Tuning a minibinder against nucleoside 2-deoxyribosyltransferase

The target is nucleoside 2-deoxyribosyltransferase: MKITICGSVKFAKKLVEIHSKLKELGHEPMMHEDMFGIADGTASELIDGISLNHAEIKRKHNFIRWWHDCIKSGDAILVCNFDKNGVSNYVGGNTLMEIGFAHVNDKKVFLLNPVPKQVPYVDEIEAMVDVVINGDLSKIK

The starting binder has 64 residues: SREERERDRQRERDERRILEGLGRLIEAMKEDPDIDEETIRLFEELYAMIARKLKETRERMARQ

Computed backbone of the complex, before any changes:
């Protein structure tokens, strides 16, 4: 399955591990190449949740377009929703946009962990998510 | 079939719910000076795509 990995750059190391495990299971996991550099400490310019200048805003939108195109080209997304900022299983605004793009393009939406309860868009996530896999990558079919 | 009609009813409820929540989020973003206009436009595009999907679902339901 061609599956786009979605998640905060804060968790880049975990995202790379999930990428490897999905490959071992026979999937074609998709992730922006900069994520690998962030994970190994060689690229730090992708900082989540910070204030952005104009050049950083343009870079943010180029990432969004890349993820959007990647989702349209694949079969599914895997949202890797870890704890962040005191919220269990956090899903931020950019990830919500990616879930929405997958949903409208009829791509399957997998959540790694349960739907977050402490975000203003819980109901929307619940309506768009197809499968909560609870850490079990073998449920991705 | 009955199963197809039930799926359309559930889809209509879900898409309506999503649009209501997304609309509120977009209005909140417009009032926040830290959110750039291009990000708002991307969410508005998503809203429009979901709205089109809801309209298609409602048209299918009306033909039943």
């Amino acid at each position: 399955m061609k599956i786009t990995i979605c998640g905060s750059v804060k968790f880049a190391k975990k995202l790379v591990e999930i990428h490897s495990k999905l490959k071992e299971l026979g999937h074609e996991p998709m992730m922006h190449e900069d994520m690998f550099g962030i994970a190994d400490g060689t690229a730090s310019e992708l900082i989540d949740g910070i204030s952005l200048n104009h050049a950083e805003i343009k870079r943010k939108h180029n990432f969004i377009r890349w993820w959007h195109d990647c989702i349209k080209s694949g079969d599914a997304i895997l949202v890797c929703n870890f704890d962040k900022n005191g919220v269990s299983n956090y899903v931020g605004g950019n990830t919500l946009m990616e879930i929405g793009f997958a949903h409208v393009n009829d791509k399957k939406v997998f959540l790694l962990n349960p739907v977050p309860k402490q975000v203003p868009y819980v109901d929307e996530i619940e309506a768009m998510v197809d499968v909560v896999i609870n850490g079990d990558l073998s449920k991705i079919k | 079939s009955r199963e197809e009609r039930e799926r359309d009813r559930q889809r209509e409820r879900d898409e309506r719910r999503i649009l209501e929540g997304l609309g509120r989020l977009i209005e909140a973003m417009k009032e926040d000076p830290d959110i750039d206009e291009e990000t708002i436009r991307l969410f508005e595009e998503l809203y429009a795509m979901i709205a089109r999907k809801l309209k298609e679902t409602r048209e299918r339901m009306a033909r039943q």

The site is mostly helical. Target residues Gly93, Leu96, Met97, Gly100, Phe101 and Val104 form a nonpolar strip, with Ala127 and Met128 nearby and polar residues such as Lys60, His61, His103 and Asp106 around it. The binder's second helix lays Leu42, Phe43, Leu46, Met49 and Ile50 along the strip, while its first helix sets Ile18 against Ala127 and Met128. All structures here are computer models, and every effect on binding is predicted from them, not measured. Each step makes one or two swaps in the parent, the best design so far.

The first step swaps Phe43 to Leu and Met49 to Arg, and predicted affinity falls. In the parent, Phe43 rests on target Met97, and Met49 on Phe101 and Val104. The variant has no reliable placement. Losing a ring or bringing a charge onto nonpolar surface could each be responsible.

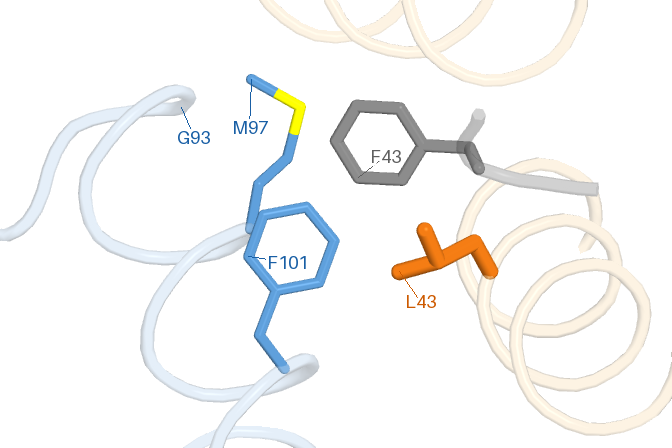
Phe43 to Leu is shown near target Gly93, Met97 and Phe101, with the old side chain gray, the new one orange and target residues blue. In every panel, a dashed line is a polar contact in that particular model; the text goes by what most predictions agree on, which may be fewer bonds.

Swapping Leu42 to Gly raises predicted affinity sharply. Leucine packs against target Ile64 and Met97, whereas glycine only grazes Met97 and Phe101, and binder Met49 gains contact with target His68. Glycine usually destabilizes a helix, but removing bulk here may let the second helix settle better against the target. This variant becomes the parent.

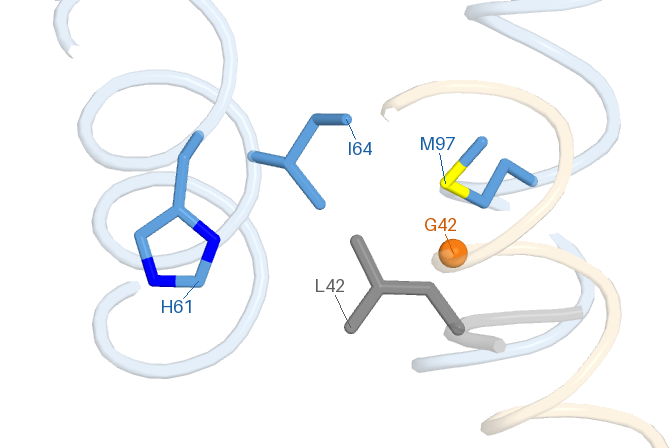
Leu42 to Gly is shown beside target His61, Ile64 and Met97.

With Phe43 to Trp, the design scores far below the parent. Either ring contacts target Gly93, Leu96 and Met97. Binder Leu46 gains contact with Met97, but Glu15 loses its hydrogen bond to target His103. The larger indole may shift the binder enough to disturb the other helix.

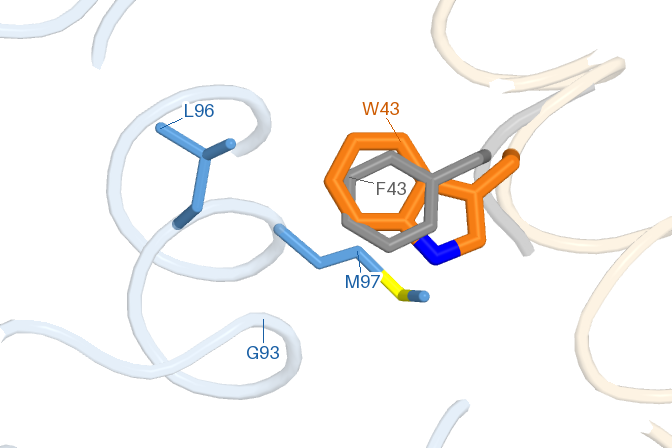
Phe43 to Trp is shown against target Gly93, Leu96 and Met97.

Next come Glu15 to Thr and Leu46 to Val, which together rank far lower. The parent's Glu15 hydrogen-bonds to target His103, and Leu46 covers Gly100, Phe101 and Val104. No dependable binding mode emerges for the variant. Valine may be too short to reach the strip, though the two swaps cannot be separated.

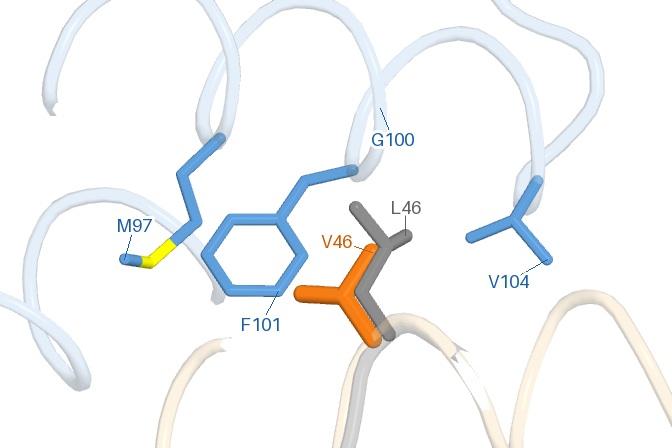
Leu46 to Val is laid onto the parent's pose near target Met97, Gly100, Phe101 and Val104.

Phe43 to Glu is expected to hurt binding badly. The ring's place on target Gly93, Leu96 and Met97 goes to a carboxylate, and the binder's position becomes uncertain. Burying a charge there without a partner is probably costly.

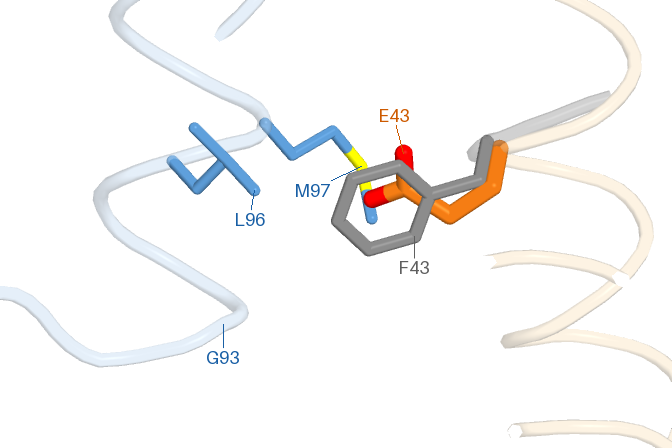
Phe43 to Glu is overlaid on the parent's pose by target Gly93, Leu96 and Met97.

Changing Thr39 to Arg, early in the second helix, ranks lower. Threonine lightly brushes target Lys60, Ile64, Asn94 and Met97, while arginine makes a hydrogen bond to Asn94. That bond may not repay the cost of confining a long, positive side chain near Lys60.

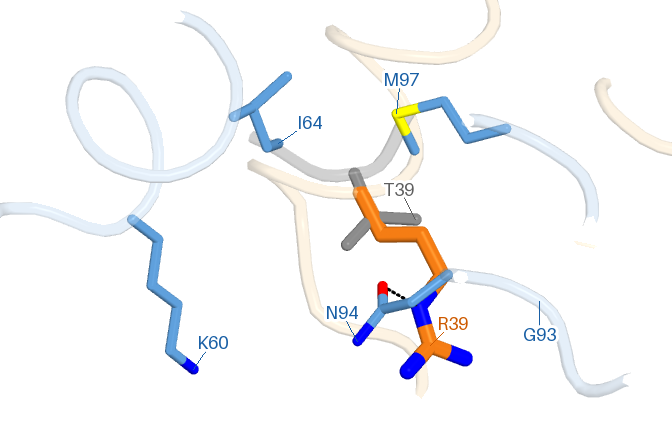
Thr39 to Arg is shown among target Lys60, Ile64, Gly93, Asn94 and Met97.

The following step pairs Met29 to Tyr with Ile50 to Thr, and predicted affinity rises. Met29, on the first helix, has no lasting target contact, whereas tyrosine just reaches Gly93. Threonine keeps only a trace of isoleucine's packing on target Val104. Elsewhere, binder Asp14 and Arg17 gain contacts with target Ala127 and Asp123 respectively, and Thr39 hydrogen-bonds to Lys60, while Glu15 lets go of His103. The benefit may come from this wider adjustment, and neither swap can claim it alone. Both are carried forward.

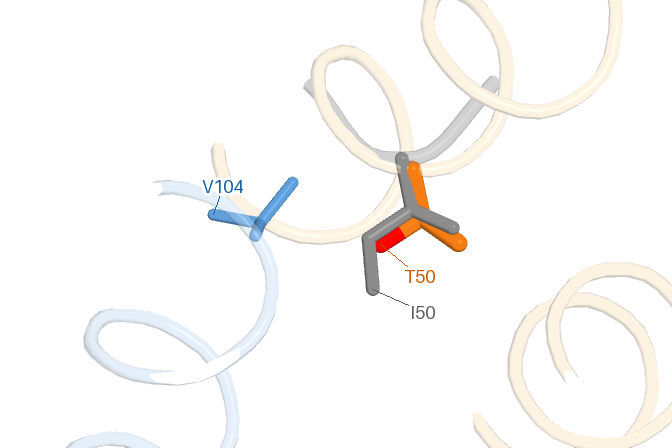
Ile50 to Thr is shown next to target Val104.

Arg11 to Tyr with Phe43 to Gln scores far below the new parent. Arg11, on the first helix, makes no consistent contact at this stage, while Phe43 sits on target Gly93, Leu96 and Met97. The variant cannot be placed with confidence. A polar amide replacing the ring is the likelier cause, although it is not isolated.

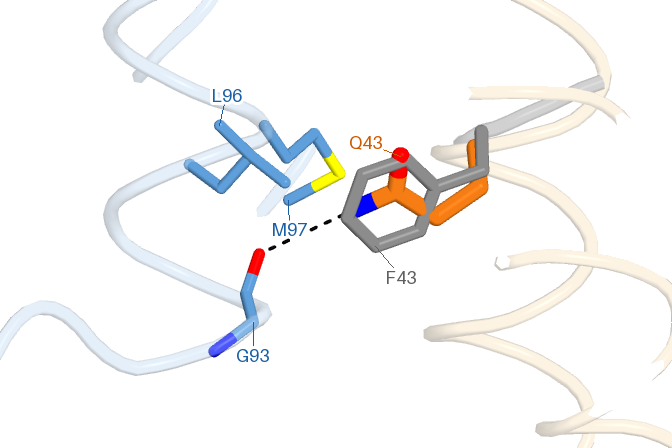
Phe43 to Gln is shown with target Gly93, Leu96 and Met97.

When Arg17 to Ser accompanies Leu46 to Gln, predicted affinity drops steeply. In the parent, Arg17 packs against target Asp123 and hydrogen-bonds to its backbone, and Leu46 lies over Gly100, Phe101 and Val104. The variant's pose is unresolved. Serine's short reach and glutamine's polarity could both contribute.

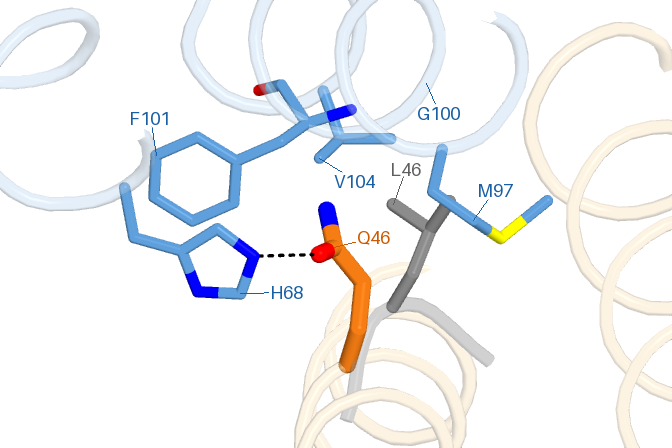
Leu46 to Gln is shown near target His68, Met97, Gly100, Phe101 and Val104.

Combining Phe43 to Leu and Leu46 to Ala ranks far lower. The two original side chains span the target strip from Gly93 to Val104, and no trustworthy arrangement appears with the smaller pair. Shrinking both probably leaves too little nonpolar surface buried.

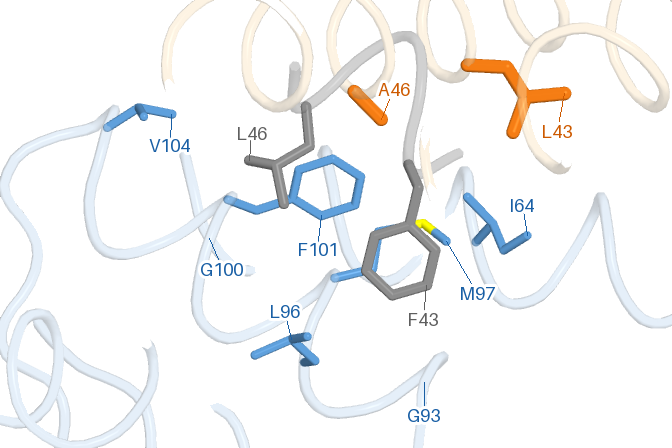
Phe43 to Leu and Leu46 to Ala are shown along target Ile64, Gly93, Leu96, Met97, Gly100, Phe101 and Val104.

In the binder's loop, Asp36 to Ser lowers predicted affinity. Aspartate forms a salt bridge with target Lys60. Serine hardly meets that lysine, and binder Thr39 loses its hydrogen bond to it too. The negative charge seems to help secure this end of the interface.

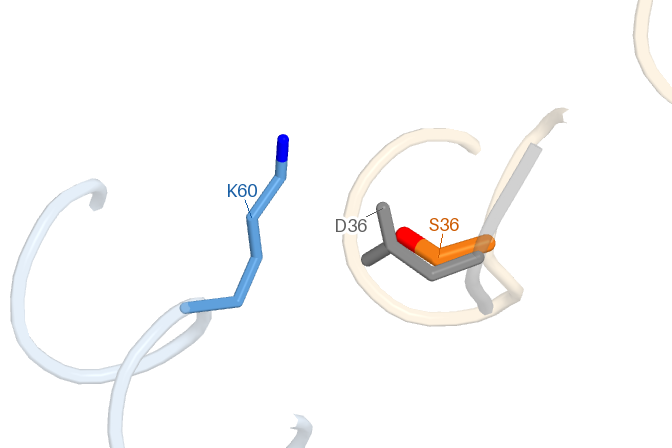
Asp36 to Ser is shown beside target Lys60.

Ile18 to Met plus Glu38 to Tyr is expected to hurt greatly. Methionine retains isoleucine's contacts with target His103 and Met128 but misses Ala127. On the second helix, tyrosine still leans on target His61, but lacks glutamate's hydrogen bond to it and its contact with Lys60. Either loss may matter.

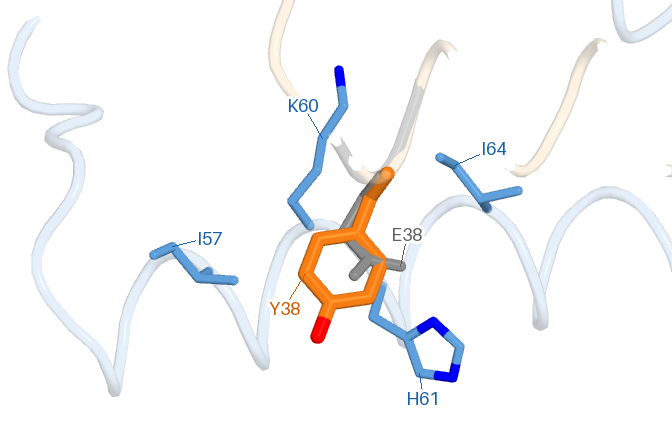
Glu38 to Tyr is shown with target Ile57, Lys60, His61 and Ile64.

Ile18 to Val scores about level with the parent, which stays in place. Valine keeps the contact with target Met128 while giving up His103 and Ala127. Those two contacts appear dispensable, hinting that the previous drop involves more than losing Ala127.

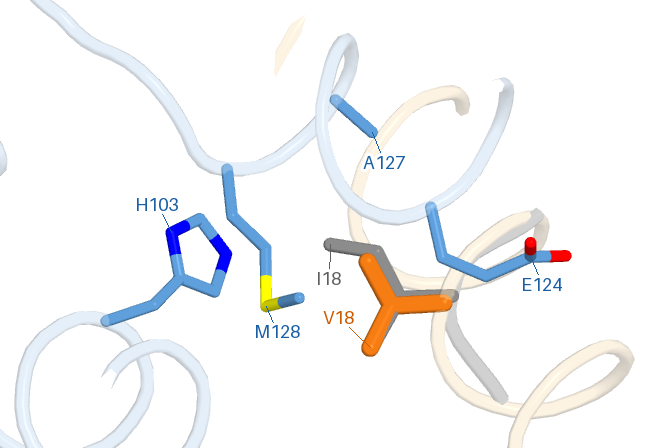
Ile18 to Val is shown near target His103, Glu124, Ala127 and Met128.

Swapping Asp14 to Trp and Phe43 to Ile sends predicted affinity far down. Asp14 rests on target Ala127 in the parent, and Phe43 on Gly93, Leu96 and Met97. The variant finds no convincing fit. Branched isoleucine may substitute poorly for a flat ring, or tryptophan may crowd the first helix.

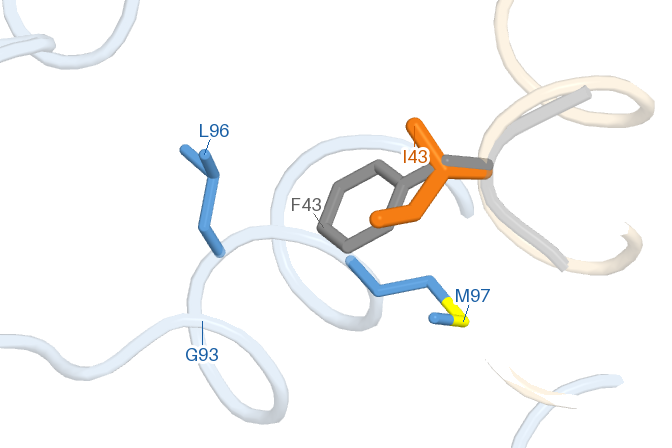
Phe43 to Ile is laid onto the parent's pose at target Gly93, Leu96 and Met97.

Glu15 to Asp together with Met49 to Leu ranks higher. Glu15 has no stable contact in the parent, but the shorter aspartate hydrogen-bonds to target His103. Leucine keeps methionine's packing on Val104 and drops His68. Binder Arg11 now packs against His103 and bonds to its backbone, while Thr39 loses its bond to Lys60. A better polar network around His103 may explain the gain, though the swaps are not tested apart. Both enter the parent.

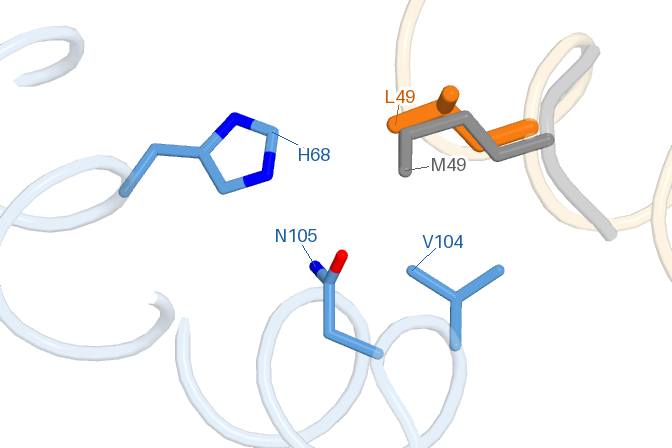
Met49 to Leu is shown by target His68, Val104 and Asn105.

With Leu46 to Asn alone, predicted affinity falls sharply. Leucine's packing on target Gly100, Phe101 and Val104 gives way to an uncertain pose. A short polar side chain presumably cannot cover this patch, which agrees with the paired steps that put valine, glutamine or alanine here.

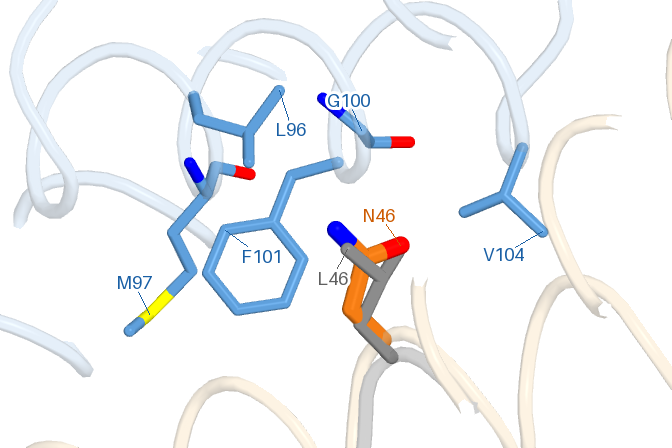
Leu46 to Asn is overlaid on the parent's pose near target Leu96, Met97, Gly100, Phe101 and Val104.

Asp15 to Gly leaves the ranking essentially unchanged, and the parent keeps aspartate. Its hydrogen bond to target His103 disappears, as do binder Arg11's contacts with His103 and salt bridge to Asp106. Meanwhile, binder Arg17 and Lys53 gain hydrogen bonds to the backbones of target Asp123 and His103 respectively. These polar contacts seem able to stand in for one another.

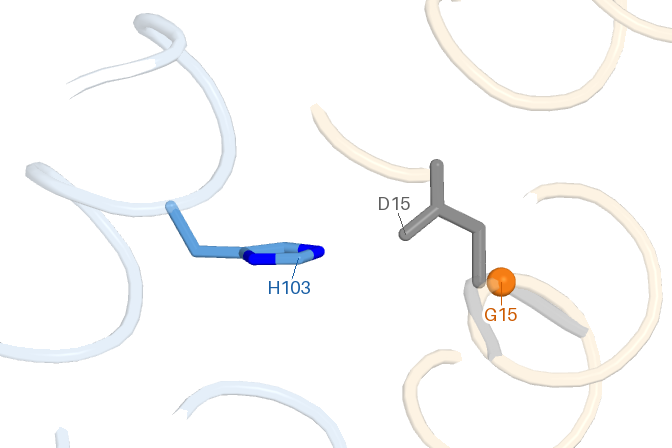
Asp15 to Gly is shown next to target His103.

Gly42 to Ile with Phe43 to Val scores far below the parent. Glycine sits lightly against target Met97 and Phe101, beside the ring on Gly93, Leu96 and Met97, and the variant has no reliable pose. The pair plausibly adds bulk where room is needed and removes it where packing is needed.

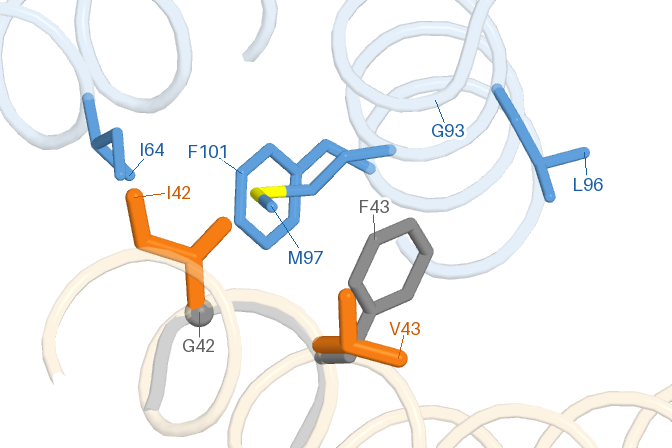
Gly42 to Ile and Phe43 to Val are laid onto the parent's pose by target Ile64, Gly93, Leu96, Met97 and Phe101.

The best design carries Glu15 to Asp, Met29 to Tyr, Leu42 to Gly, Met49 to Leu and Ile50 to Thr. It ranks far above the start, and its interface is modelled with confidence.

Its sequence is: SREERERDRQRERDDRRILEGLGRLIEAYKEDPDIDEETIRGFEELYALTARKLKETRERMARQ

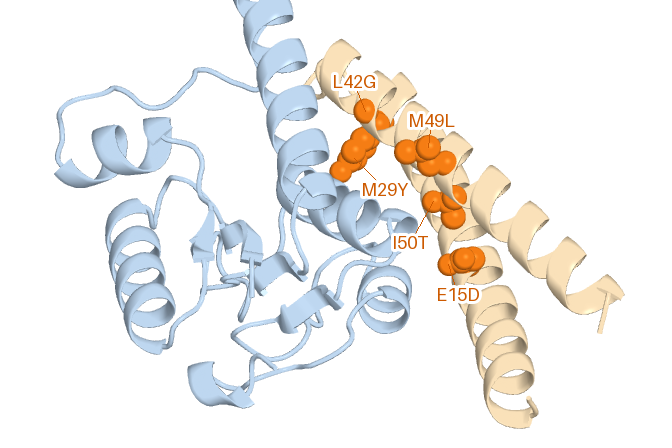
The final complex is shown with the target pale blue, the binder pale orange and side chains that differ from the start as orange spheres.

The predictions favor a binder built around two nonpolar anchors: Phe43 on target Gly93, Leu96 and Met97, and Leu46 on Gly100, Phe101 and Val104. Every variant that alters either ranks lower. Single swaps argue against a larger ring or a negative charge at 43 and a small polar residue at 46, while the case against smaller nonpolar residues rests on paired swaps. Beside the anchors, binder position 42 does much better as glycine than as leucine, suggesting that it needs to stay small.

Around that core, the models favor an acidic residue at binder position 36 for target Lys60, and disfavor arginine at 39. The best design also keeps Glu38 against target His61 and has Leu49 on Val104, though neither is tested alone. Isoleucine or valine at 18 serves for target Met128. Binder Arg11, Asp15 and Lys53 engage the edge formed by target His103 and Asp106, and Arg24 pairs with Glu124. The contacts around His103 appear exchangeable, so the predictions leave more freedom there than on the nonpolar strip.